Student: The target is a DUF503 domain-containing protein from Thermotogales, possibly just one domain of it: MITVFVGVLHIKFRLFGVKSLKDKRSVIKNLISRISKDYNVSIIETDSTNSKNWASIGVAMVGKDRNHIDRIFDKIVDFVEYRMGLSVIDEEREVF

The starting design is an antibody Fv: VH: QVQLVQSGAEVKKPGASVKVSCKASGYTFTHHAISWVRQAPGQGLEWMGVINARGYTEYAQKLQGRVTMTTDTSTSTAYMELRSLRSDDTAVYYCARYGDGSFDVWGQGTTVTVSS VL: DIQMTQSPSSLSASVGDRVTITCRASEDIDGLLSWYQQKPGKAPKLLIYAANTLDTGVPSRFSGSGSGTDFTLTISSLQPEDFATYYCQQFEGSDTFGQGTKLEIK

Co-folded model of the target and the binder:
């Protein structure tokens, strides 16, 4: 039997300096697009609120081992914080 | 068993600084931001600011310039330093963990008394 | 900063009463609101997050409702342990609290 791990990552973050919901949608669309291009993951925006200052994304992937999934999720979180300048406030992850 | 444990009570004179620590256990420290909240005697709760483990900070406007929040991930500890203390800074200072869009875990509180 | 106004500031009630506490935000916060209970000498305790979701272990007599600017905490049948001060808090920005509602035994 081949073992397949499933990873789920959910992060909630603040958007500093965003002035409208239109600007927020542009930031989130760009974020999702860039992550989707660089990583073999399924990714969606999970926050349904009309907040200008908060957003959240949900990410899922499969992998051959837990450490690989954790490394990819670490890279995604670092990308959100350091490359996109979005401040991660809450993170949940599980690997099944 | 998620727990936030704060440093002990402090008595300070006006003009001094205070640094309160908040040690986290029972969870992955870098996964949750820490906020600081204070409560003056007989008064309500006042949000002071938030820090994540990656260096992001946001401070209440009235405290901007007087407060610094830091973390040490190697010890799972958050710190709050308040400078240029005044008598109206007398309060119980709480740390609280951000989780699920709320403060789901609170420290026991640290009493800071500012008197001459 | 978003201002949070609670009503009433204090309330006297008897065990078994139904109690309603309201919280109004100065601007739209969607559902980004939590309710806390605080007893003297203790840290606040989370009751409800996301306006209407009970935290684990909170009795079902507590409920929250509302969205946008107007929010309500309801205790359907007061128990002796429910006499405390209750705070709302918004999380849209600067995470400000309401001024509190003190619930006392009549």
């Amino acid at each position: 039997m081949i073992t397949v791990f499933v990873g789920v990552l959910h992060i909630k973050f603040r958007l500093f300096g965003v002035k409208s919901l239109k600007d927020k949608r542009s930031v989130i669309k760009n974020l999702i697009s860039r992550i989707s291009k660089d990583y073999n993951v399924s990714i969606i925006e999970t926050d349904s609120t009309n907040s200008k200052n908060w957003a959240s994304i949900g990410v899922a992937m499969v992998g051959k081992d837990r450490n690989h999934i954790d490394r990819i999720f670490d890279k995604i979180v670092d990308f959100v914080e350091y490359r996109m300048g979005l401040s991660v406030i809450d993170e949940e992850r599980e690997v099944f | 068993q998620v727990q936030l444990v704060q440093s002990g009570a402090e008595v300070k004179k006006p003009g001094a600084s205070v640094k309160v620590s908040c040690k986290a256990s029972g969870y992955t420290f870098t996964h949750h931001a820490i906020s600081w909240v204070r409560q003056a005697p007989g008064q309500g709760l006042e949000w002071m600011g938030v820090i994540n483990a990656r260096g992001y900070t946001e401070y209440a406007q009235k405290l901007q310039g007087r407060v610094t929040m830091t973390t040490d991930t190697s010890t799972s500890t958050a710190y709050m330093e308040l400078r240029s203390l005044r008598s109206d800074d007398t309060a119980v200072y709480y740390c609280a963990r951000y989780g699920d869009g709320s403060f789901d875990v609170w420290g026991q509180g640290t009493t800071v008394t500012v008197s001459s | 900063d978003i201002q949070m106004t609670q009503s009433p500031s204090s309330l006297s009630a008897s065990v078994g009463d139904r109690v309603t506490i309201t919280c109004r935000a100065s601007e739209d916060i969607d559902g980004l609101l939590s309710w806390y209970q605080q007893k003297p000498g203790k840290a606040p305790k989370l009751l409800i997050y996301a306006a209407n979701t009970l935290d684990t272990g909170v009795p079902s007599r507590f409920s929250g409702s509302g969205s946008g600017t107007d929010f309500t905490l309801t205790i359907s049948s007061l128990q002796p342990e429910d006499f405390a001060t209750y705070y709302c808090q918004q999380f849209e920005g600067s995470d400000t609290f309401g001024q509190g509602t003190k619930l006392e035994i009549k």

How does it sit?

Tutor: Every structure and outcome here is computed rather than measured, with effects on binding inferred from predicted complexes. Numbering is sequential along each chain; H: marks heavy-chain residues, L: light-chain residues, and target residues have no prefix.

The heavy chain lies along a target strand, where H:His31 and H:Ala33 make backbone-to-backbone hydrogen bonds with Glu91 and Ile89. Its CDR-H2 reaches the helix bearing Glu81 and Tyr82. The light chain meets the loop from Thr49 to Asn53 and the adjoining Trp54. Both chains form salt bridges with Arg14.

Student: The first round puts tyrosine in place of H:Glu58, the CDR-H2 partner of Arg14. What happens?

Tutor: The modelled interface deteriorates sharply, and no reliable pose emerges. Tyrosine has no negative charge to offer Arg14, so the lost salt bridge is a likely cause.

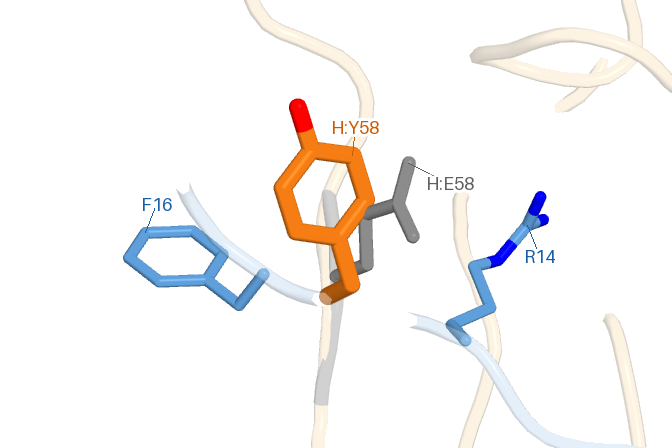
Tyrosine in place of H:Glu58, overlaid on the earlier pose near Arg14 and Phe16, with the old side chain gray, the new orange and target residues blue. These views use one predicted model apiece and draw its polar contacts as dashes; a bond that most other predictions lack is treated as absent in the text.

Student: What about tyrosine in place of H:Ala33, which lies against Ile89, with asparagine in place of L:Asp95, which pairs with Arg14?

Tutor: The pair is predicted to be very damaging, leaving the pose uncertain. A large ring might obstruct the backbone pairing with Ile89, but either substitution could be responsible.

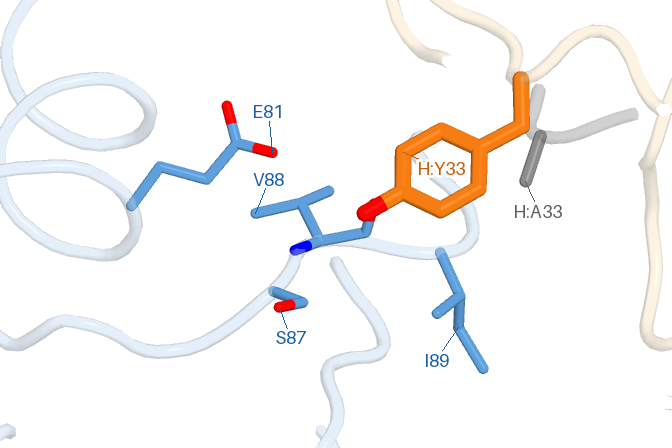
Tyrosine in place of H:Ala33, near Val88 and Ile89.

Student: In CDR-L1, L:Asp30 touches Thr49 and hydrogen-bonds to the Asn50 backbone, while L:Leu32 grazes Ser51 and Trp54. Suppose they become valine and threonine, respectively?

Tutor: Predicted binding is greatly reduced, with no dependable placement. Valine's side chain cannot hydrogen-bond, and both newcomers branch close to the backbone, which might disturb the binder's loop.

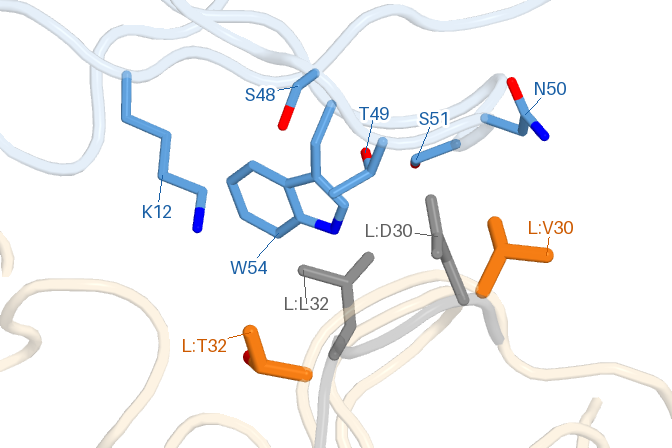
Valine in place of L:Asp30 and threonine in place of L:Leu32, near Thr49, Asn50 and Ser51.

Student: And phenylalanine in place of L:Asp95, the CDR-L3 partner of Arg14?

Tutor: The modelled interface improves greatly, making this the working design. The ring packs against Arg14 and Trp54, while Arg14 gains hydrogen bonds to H:Tyr56 and the L:Gly93 backbone. Covering these broad, flat side chains is apparently worth more than the salt bridge it replaces.

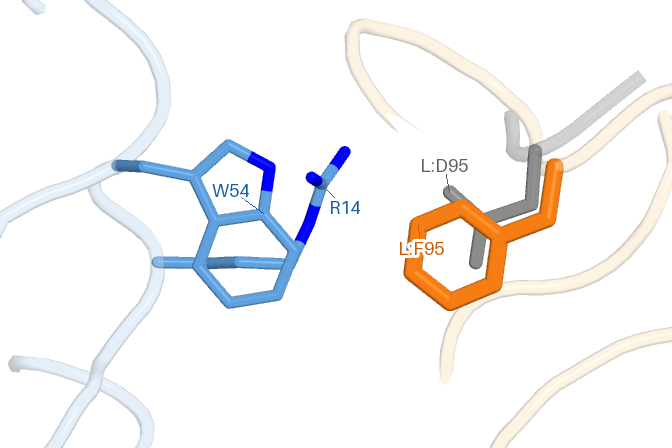
Phenylalanine in place of L:Asp95, beside Arg14 and Trp54.

Student: Next comes lysine in place of H:Tyr98, which packs against Trp54, Ile89 and Asp90, with glutamate in place of L:Asp30, beside Thr49 and Asn50.

Tutor: Predicted binding falls far below the working design's, and the pose becomes uncertain. Lysine may cover that partly nonpolar patch poorly, though the longer acid could also contribute.

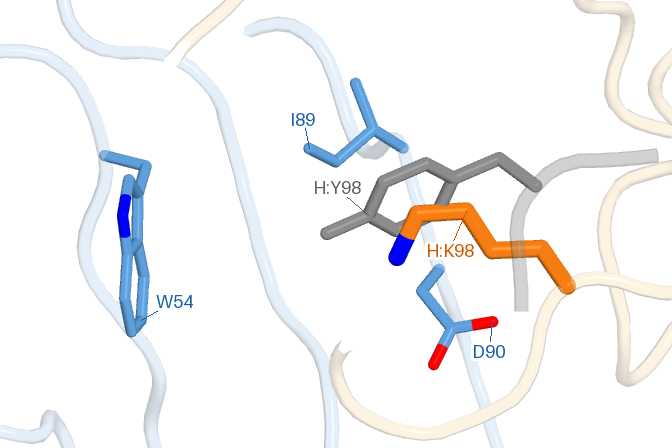
Lysine in place of H:Tyr98, near Trp54, Ile89 and Asp90.

Student: H:His31 touches Glu91 and Arg93; H:Tyr56 hydrogen-bonds to Arg14 and touches Phe16, Ser87 and Ile89. What if they become arginine and tryptophan, respectively?

Tutor: The modelled interface improves, and both enter the working design. H:Arg31 keeps the backbone bond and takes over from H:Arg54 as Glu91's salt-bridge partner, though it sits near the positive Arg93. H:Trp56 spans Arg14, Trp54, Ser87 and Ile89, and L:Phe95 now reaches Ile89. Broader packing may explain the gain, but this round cannot separate the substitutions.

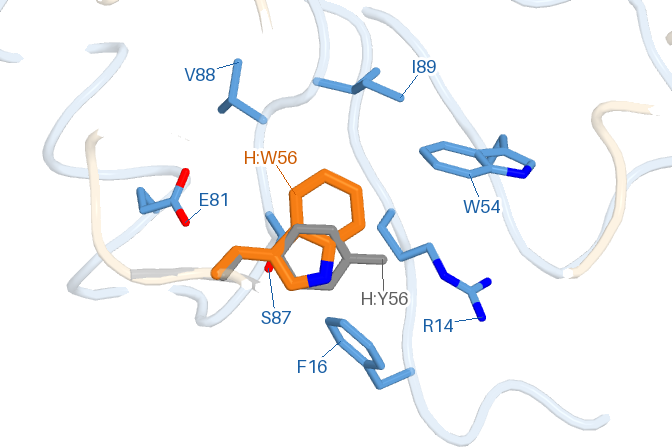
Tryptophan in place of H:Tyr56, near Arg14, Trp54, Ser87 and Ile89.

Student: Now arginine in place of H:Gly99, glutamate in place of L:Leu32 and leucine in place of L:Ser94. The glycine grazes Asp90, the old leucine brushes Thr49, Ser51 and Trp54, and the serine has no steady contact.

Tutor: Together they are predicted to be advantageous, and all three carry forward. H:Arg99 forms a salt bridge with the target's Glu92, L:Leu94 packs on Trp54, and L:Glu32 only skims Lys12 and Thr49. Charge pairing and extra nonpolar cover are both plausible contributors.

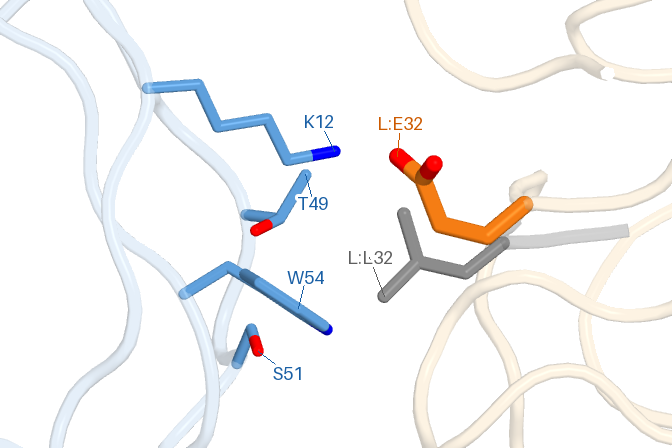
Glutamate in place of L:Leu32, near Lys12 and Thr49.

Student: What about leucine in place of H:Asp100, whose backbone hydrogen-bonds to Asp90?

Tutor: Predicted binding is essentially unchanged, so the aspartate stays. Leucine makes the same bond, suggesting that this CDR-H3 position works mainly through its backbone.

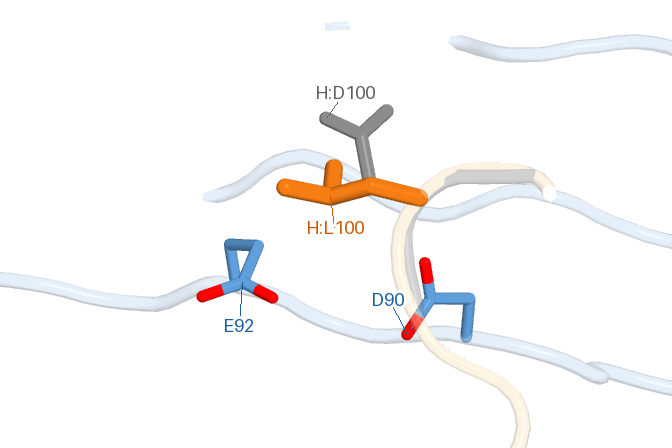
Leucine in place of H:Asp100, near the target's Asp90 and Glu92.

Student: Take valine in place of H:Arg31, methionine in place of H:Arg54 and glutamine in place of H:Tyr98. The arginines pair with Glu91 and Asp78, respectively; the tyrosine now hydrogen-bonds to Lys12 and packs on Ile89 and Asp90.

Tutor: This is predicted to be severely damaging, and no trustworthy pose remains. Positive charges facing an acidic surface disappear along with an aromatic ring, so the cause is unresolved.

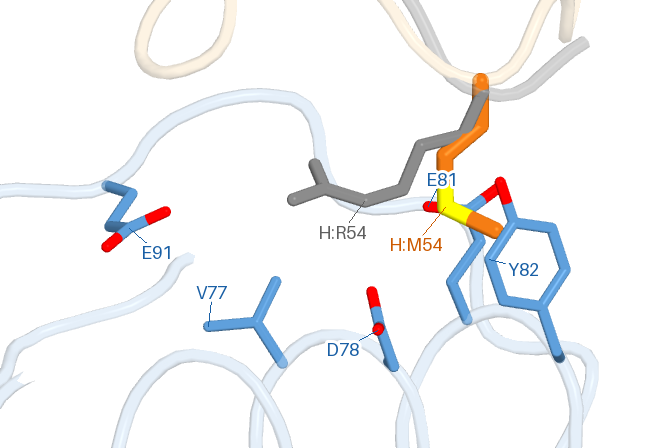
Methionine in place of H:Arg54, overlaid on the earlier pose near Asp78, Glu81 and Tyr82.

Student: How about tyrosine in place of H:His32, which hydrogen-bonds to Asp90, serine in place of H:Arg54 on the helix, and valine in place of H:Tyr98 over Ile89?

Tutor: The modelled interface deteriorates badly. H:Tyr32 shifts its hydrogen bond to the target's Glu92, H:Ser54 bonds to Glu81 but lacks the Asp78 bridge, and H:Val98 touches only Ile89. L:Phe95 also leaves Trp54. The new bonds seem not to repay the lost contacts.

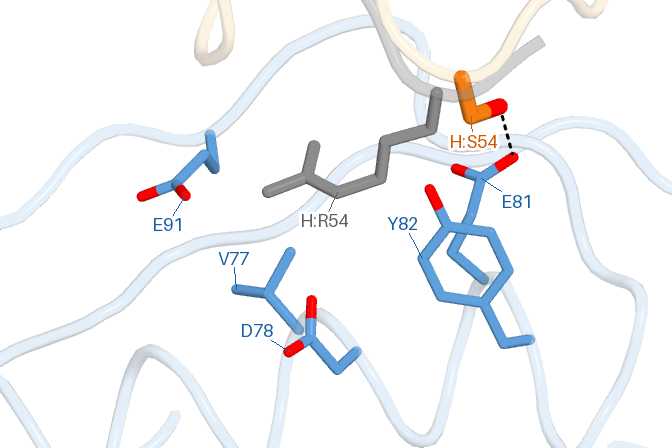
Serine in place of H:Arg54, near Asp78, Glu81 and Tyr82.

Student: L:Glu92 hydrogen-bonds to Ser51 and, through backbone contacts, to Asn53 and Trp54. What does phenylalanine do there?

Tutor: It is predicted to be tolerated, without gain, so glutamate remains. The ring packs on Asn50 and Ser51, with backbone bonds to Ser51 and Trp54. Packing seems able to stand in for polar contact here.

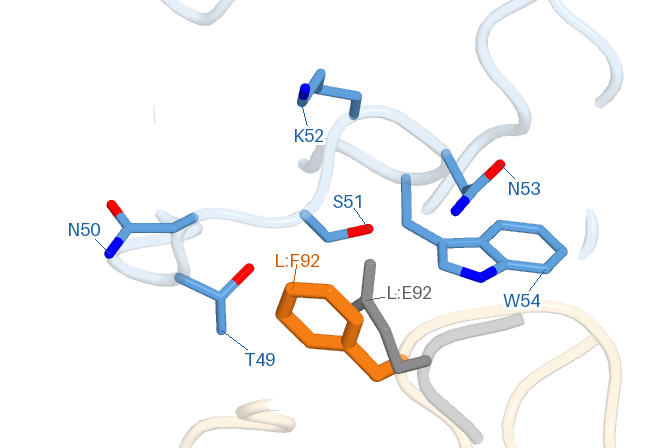
Phenylalanine in place of L:Glu92, near Asn50, Ser51 and Trp54.

Student: Consider threonine in place of H:Val50, which grazes Ile89; aspartate in place of H:Asn52, which hydrogen-bonds to Glu81 and the Val88 backbone; and leucine in place of H:Tyr98, by Lys12, Ile89 and Asp90.

Tutor: Predicted binding drops steeply. H:Thr50 makes no steady contact, H:Leu98 keeps only Ile89, and H:Asp52 bonds to Ser87 while sitting near the like-charged Glu81. H:Trp56 leaves Arg14, Trp54 and Ile89. Repulsion, and the loss of asparagine's hydrogen-bond donor, may contribute.

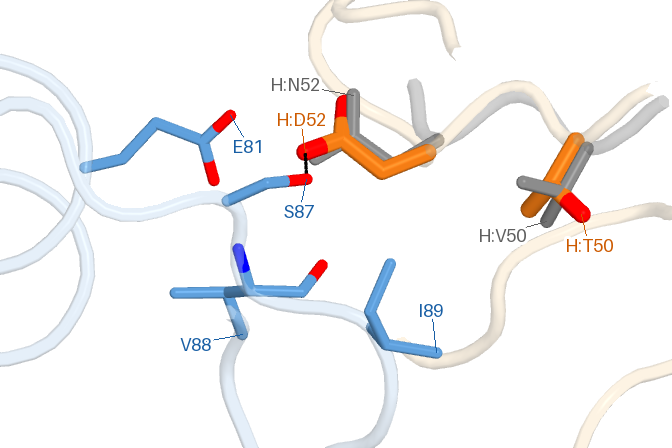
Aspartate in place of H:Asn52 and threonine in place of H:Val50, near Glu81, Val88 and Ile89.

Student: And histidine alone in place of H:Arg54, which pairs with Asp78 and packs on Glu81 and Tyr82?

Tutor: The modelled interface holds about level, and arginine is retained. Histidine keeps the packing and hydrogen-bonds to Tyr82, so the Asp78 bridge appears replaceable.

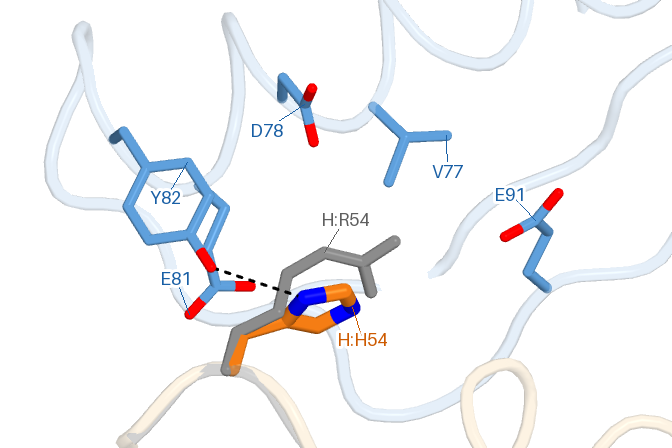
Histidine in place of H:Arg54, near Asp78, Glu81 and Tyr82.

Student: Suppose aspartate goes in place of H:Arg31 at Glu91, asparagine in place of H:Tyr98 over Ile89 and Asp90, and tyrosine in place of L:Phe95 on Trp54 and Ile89?

Tutor: Predicted binding is much reduced, with no settled pose. An acid facing Glu91, a missing ring and a hydroxyl added to a nonpolar contact are all possible causes.

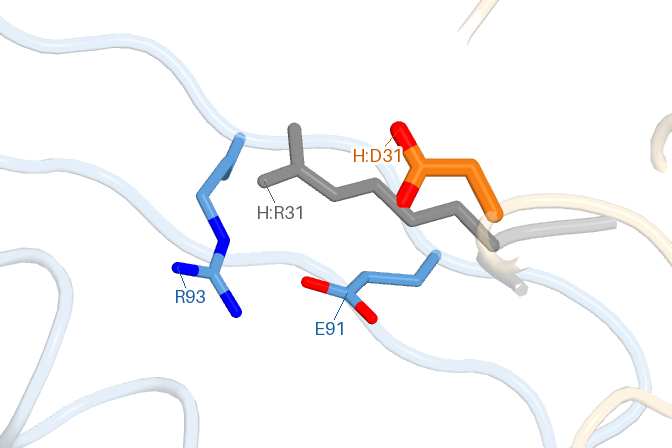
Aspartate in place of H:Arg31, overlaid on the earlier pose near Glu91 and Arg93.

Student: What about restoring histidine in place of H:Arg31, which meets Glu91 and Arg93?

Tutor: Predicted binding is about the same, and the working design stands. Histidine keeps the backbone bond and packing, shedding both the salt bridge and the like-charge contact. This suggests H:Trp56 supplied most of the gain when it arrived with H:Arg31.

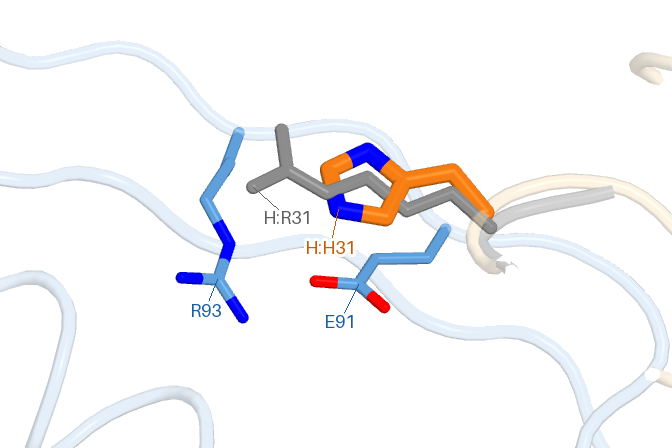
Histidine in place of H:Arg31, beside Glu91 and Arg93.

Student: Now glutamate in place of H:Trp56, leucine in place of L:Phe91 and tryptophan in place of L:Phe95. All three old residues contact Trp54, L:Phe91 through a backbone bond.

Tutor: The combination is predicted to be highly damaging. L:Leu91 keeps that bond and L:Trp95 packs on Arg14 and Trp54, but H:Glu56 packs only on Ser87 and lies near Glu81. Exchanging a broad ring for a repelled charge probably contributes.

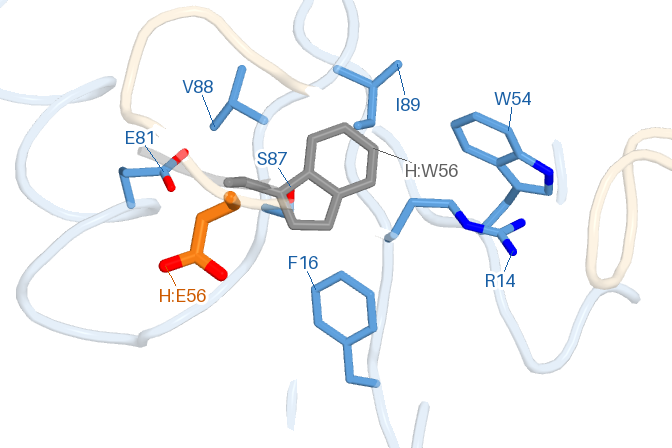
Glutamate in place of H:Trp56, near Glu81, Ser87 and Ile89.

Student: And restoring tyrosine in place of H:Trp56 and serine in place of L:Leu94, both on Trp54, with glycine in place of H:Arg99, the partner of the target's Glu92?

Tutor: The modelled interface deteriorates markedly. H:Tyr56 and L:Ser94 miss Trp54, H:Gly99 merely brushes Asp90, and L:Phe95 loses Ile89. That supports the value of the three replaced residues as a group.

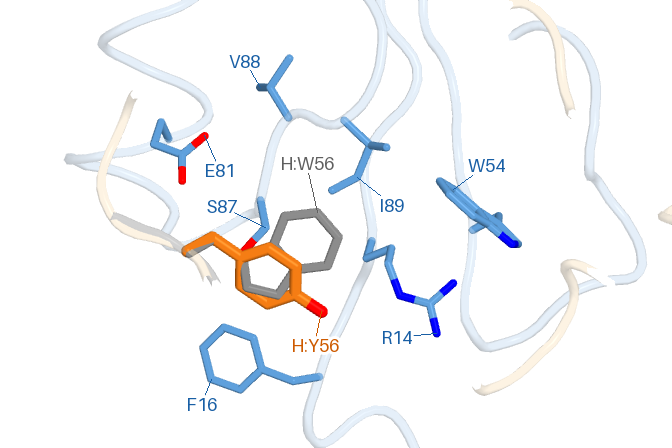
Tyrosine in place of H:Trp56, near Arg14, Trp54 and Ile89.

Student: Which design comes out best overall?

Tutor: The one carrying H:Arg31, H:Trp56, H:Arg99, L:Glu32, L:Leu94 and L:Phe95. Its modelled interface is confident and far better than the starting one: VH: QVQLVQSGAEVKKPGASVKVSCKASGYTFTRHAISWVRQAPGQGLEWMGVINARGWTEYAQKLQGRVTMTTDTSTSTAYMELRSLRSDDTAVYYCARYRDGSFDVWGQGTTVTVSS VL: DIQMTQSPSSLSASVGDRVTITCRASEDIDGELSWYQQKPGKAPKLLIYAANTLDTGVPSRFSGSGSGTDFTLTISSLQPEDFATYYCQQFEGLFTFGQGTKLEIK

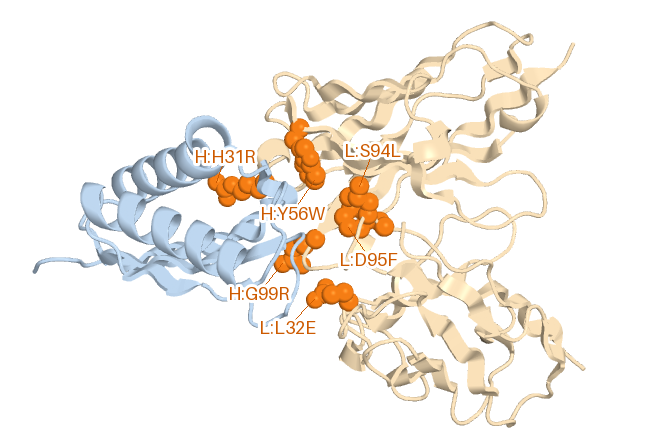
The final complex, with the target pale blue, the binder pale orange and side chains that differ from the start as orange spheres.

Student: So what does this target want from a binder?

Tutor: The predictions favor nonpolar cover over Trp54 and Ile89, beside Arg14: phenylalanine at L:95 most clearly, supported by tryptophan at H:56 and perhaps leucine at L:94. They also favor keeping the backbone pairing at H:31 and H:33, glutamate at H:58 for Arg14, asparagine at H:52 for Glu81 and Val88, and arginine at H:99 for the target's Glu92. Tyrosine at H:98 looks worth preserving, since every variant lacking it fares much worse, although each has other substitutions too.

There is latitude elsewhere: histidine or arginine at H:31 and H:54, aspartate or leucine at H:100, and glutamate or phenylalanine at L:92. With the caution that these come from combined substitutions, the predictions argue against bulk at H:33, acids facing Glu81 or Glu91, and stripping the cover from Trp54 and Ile89.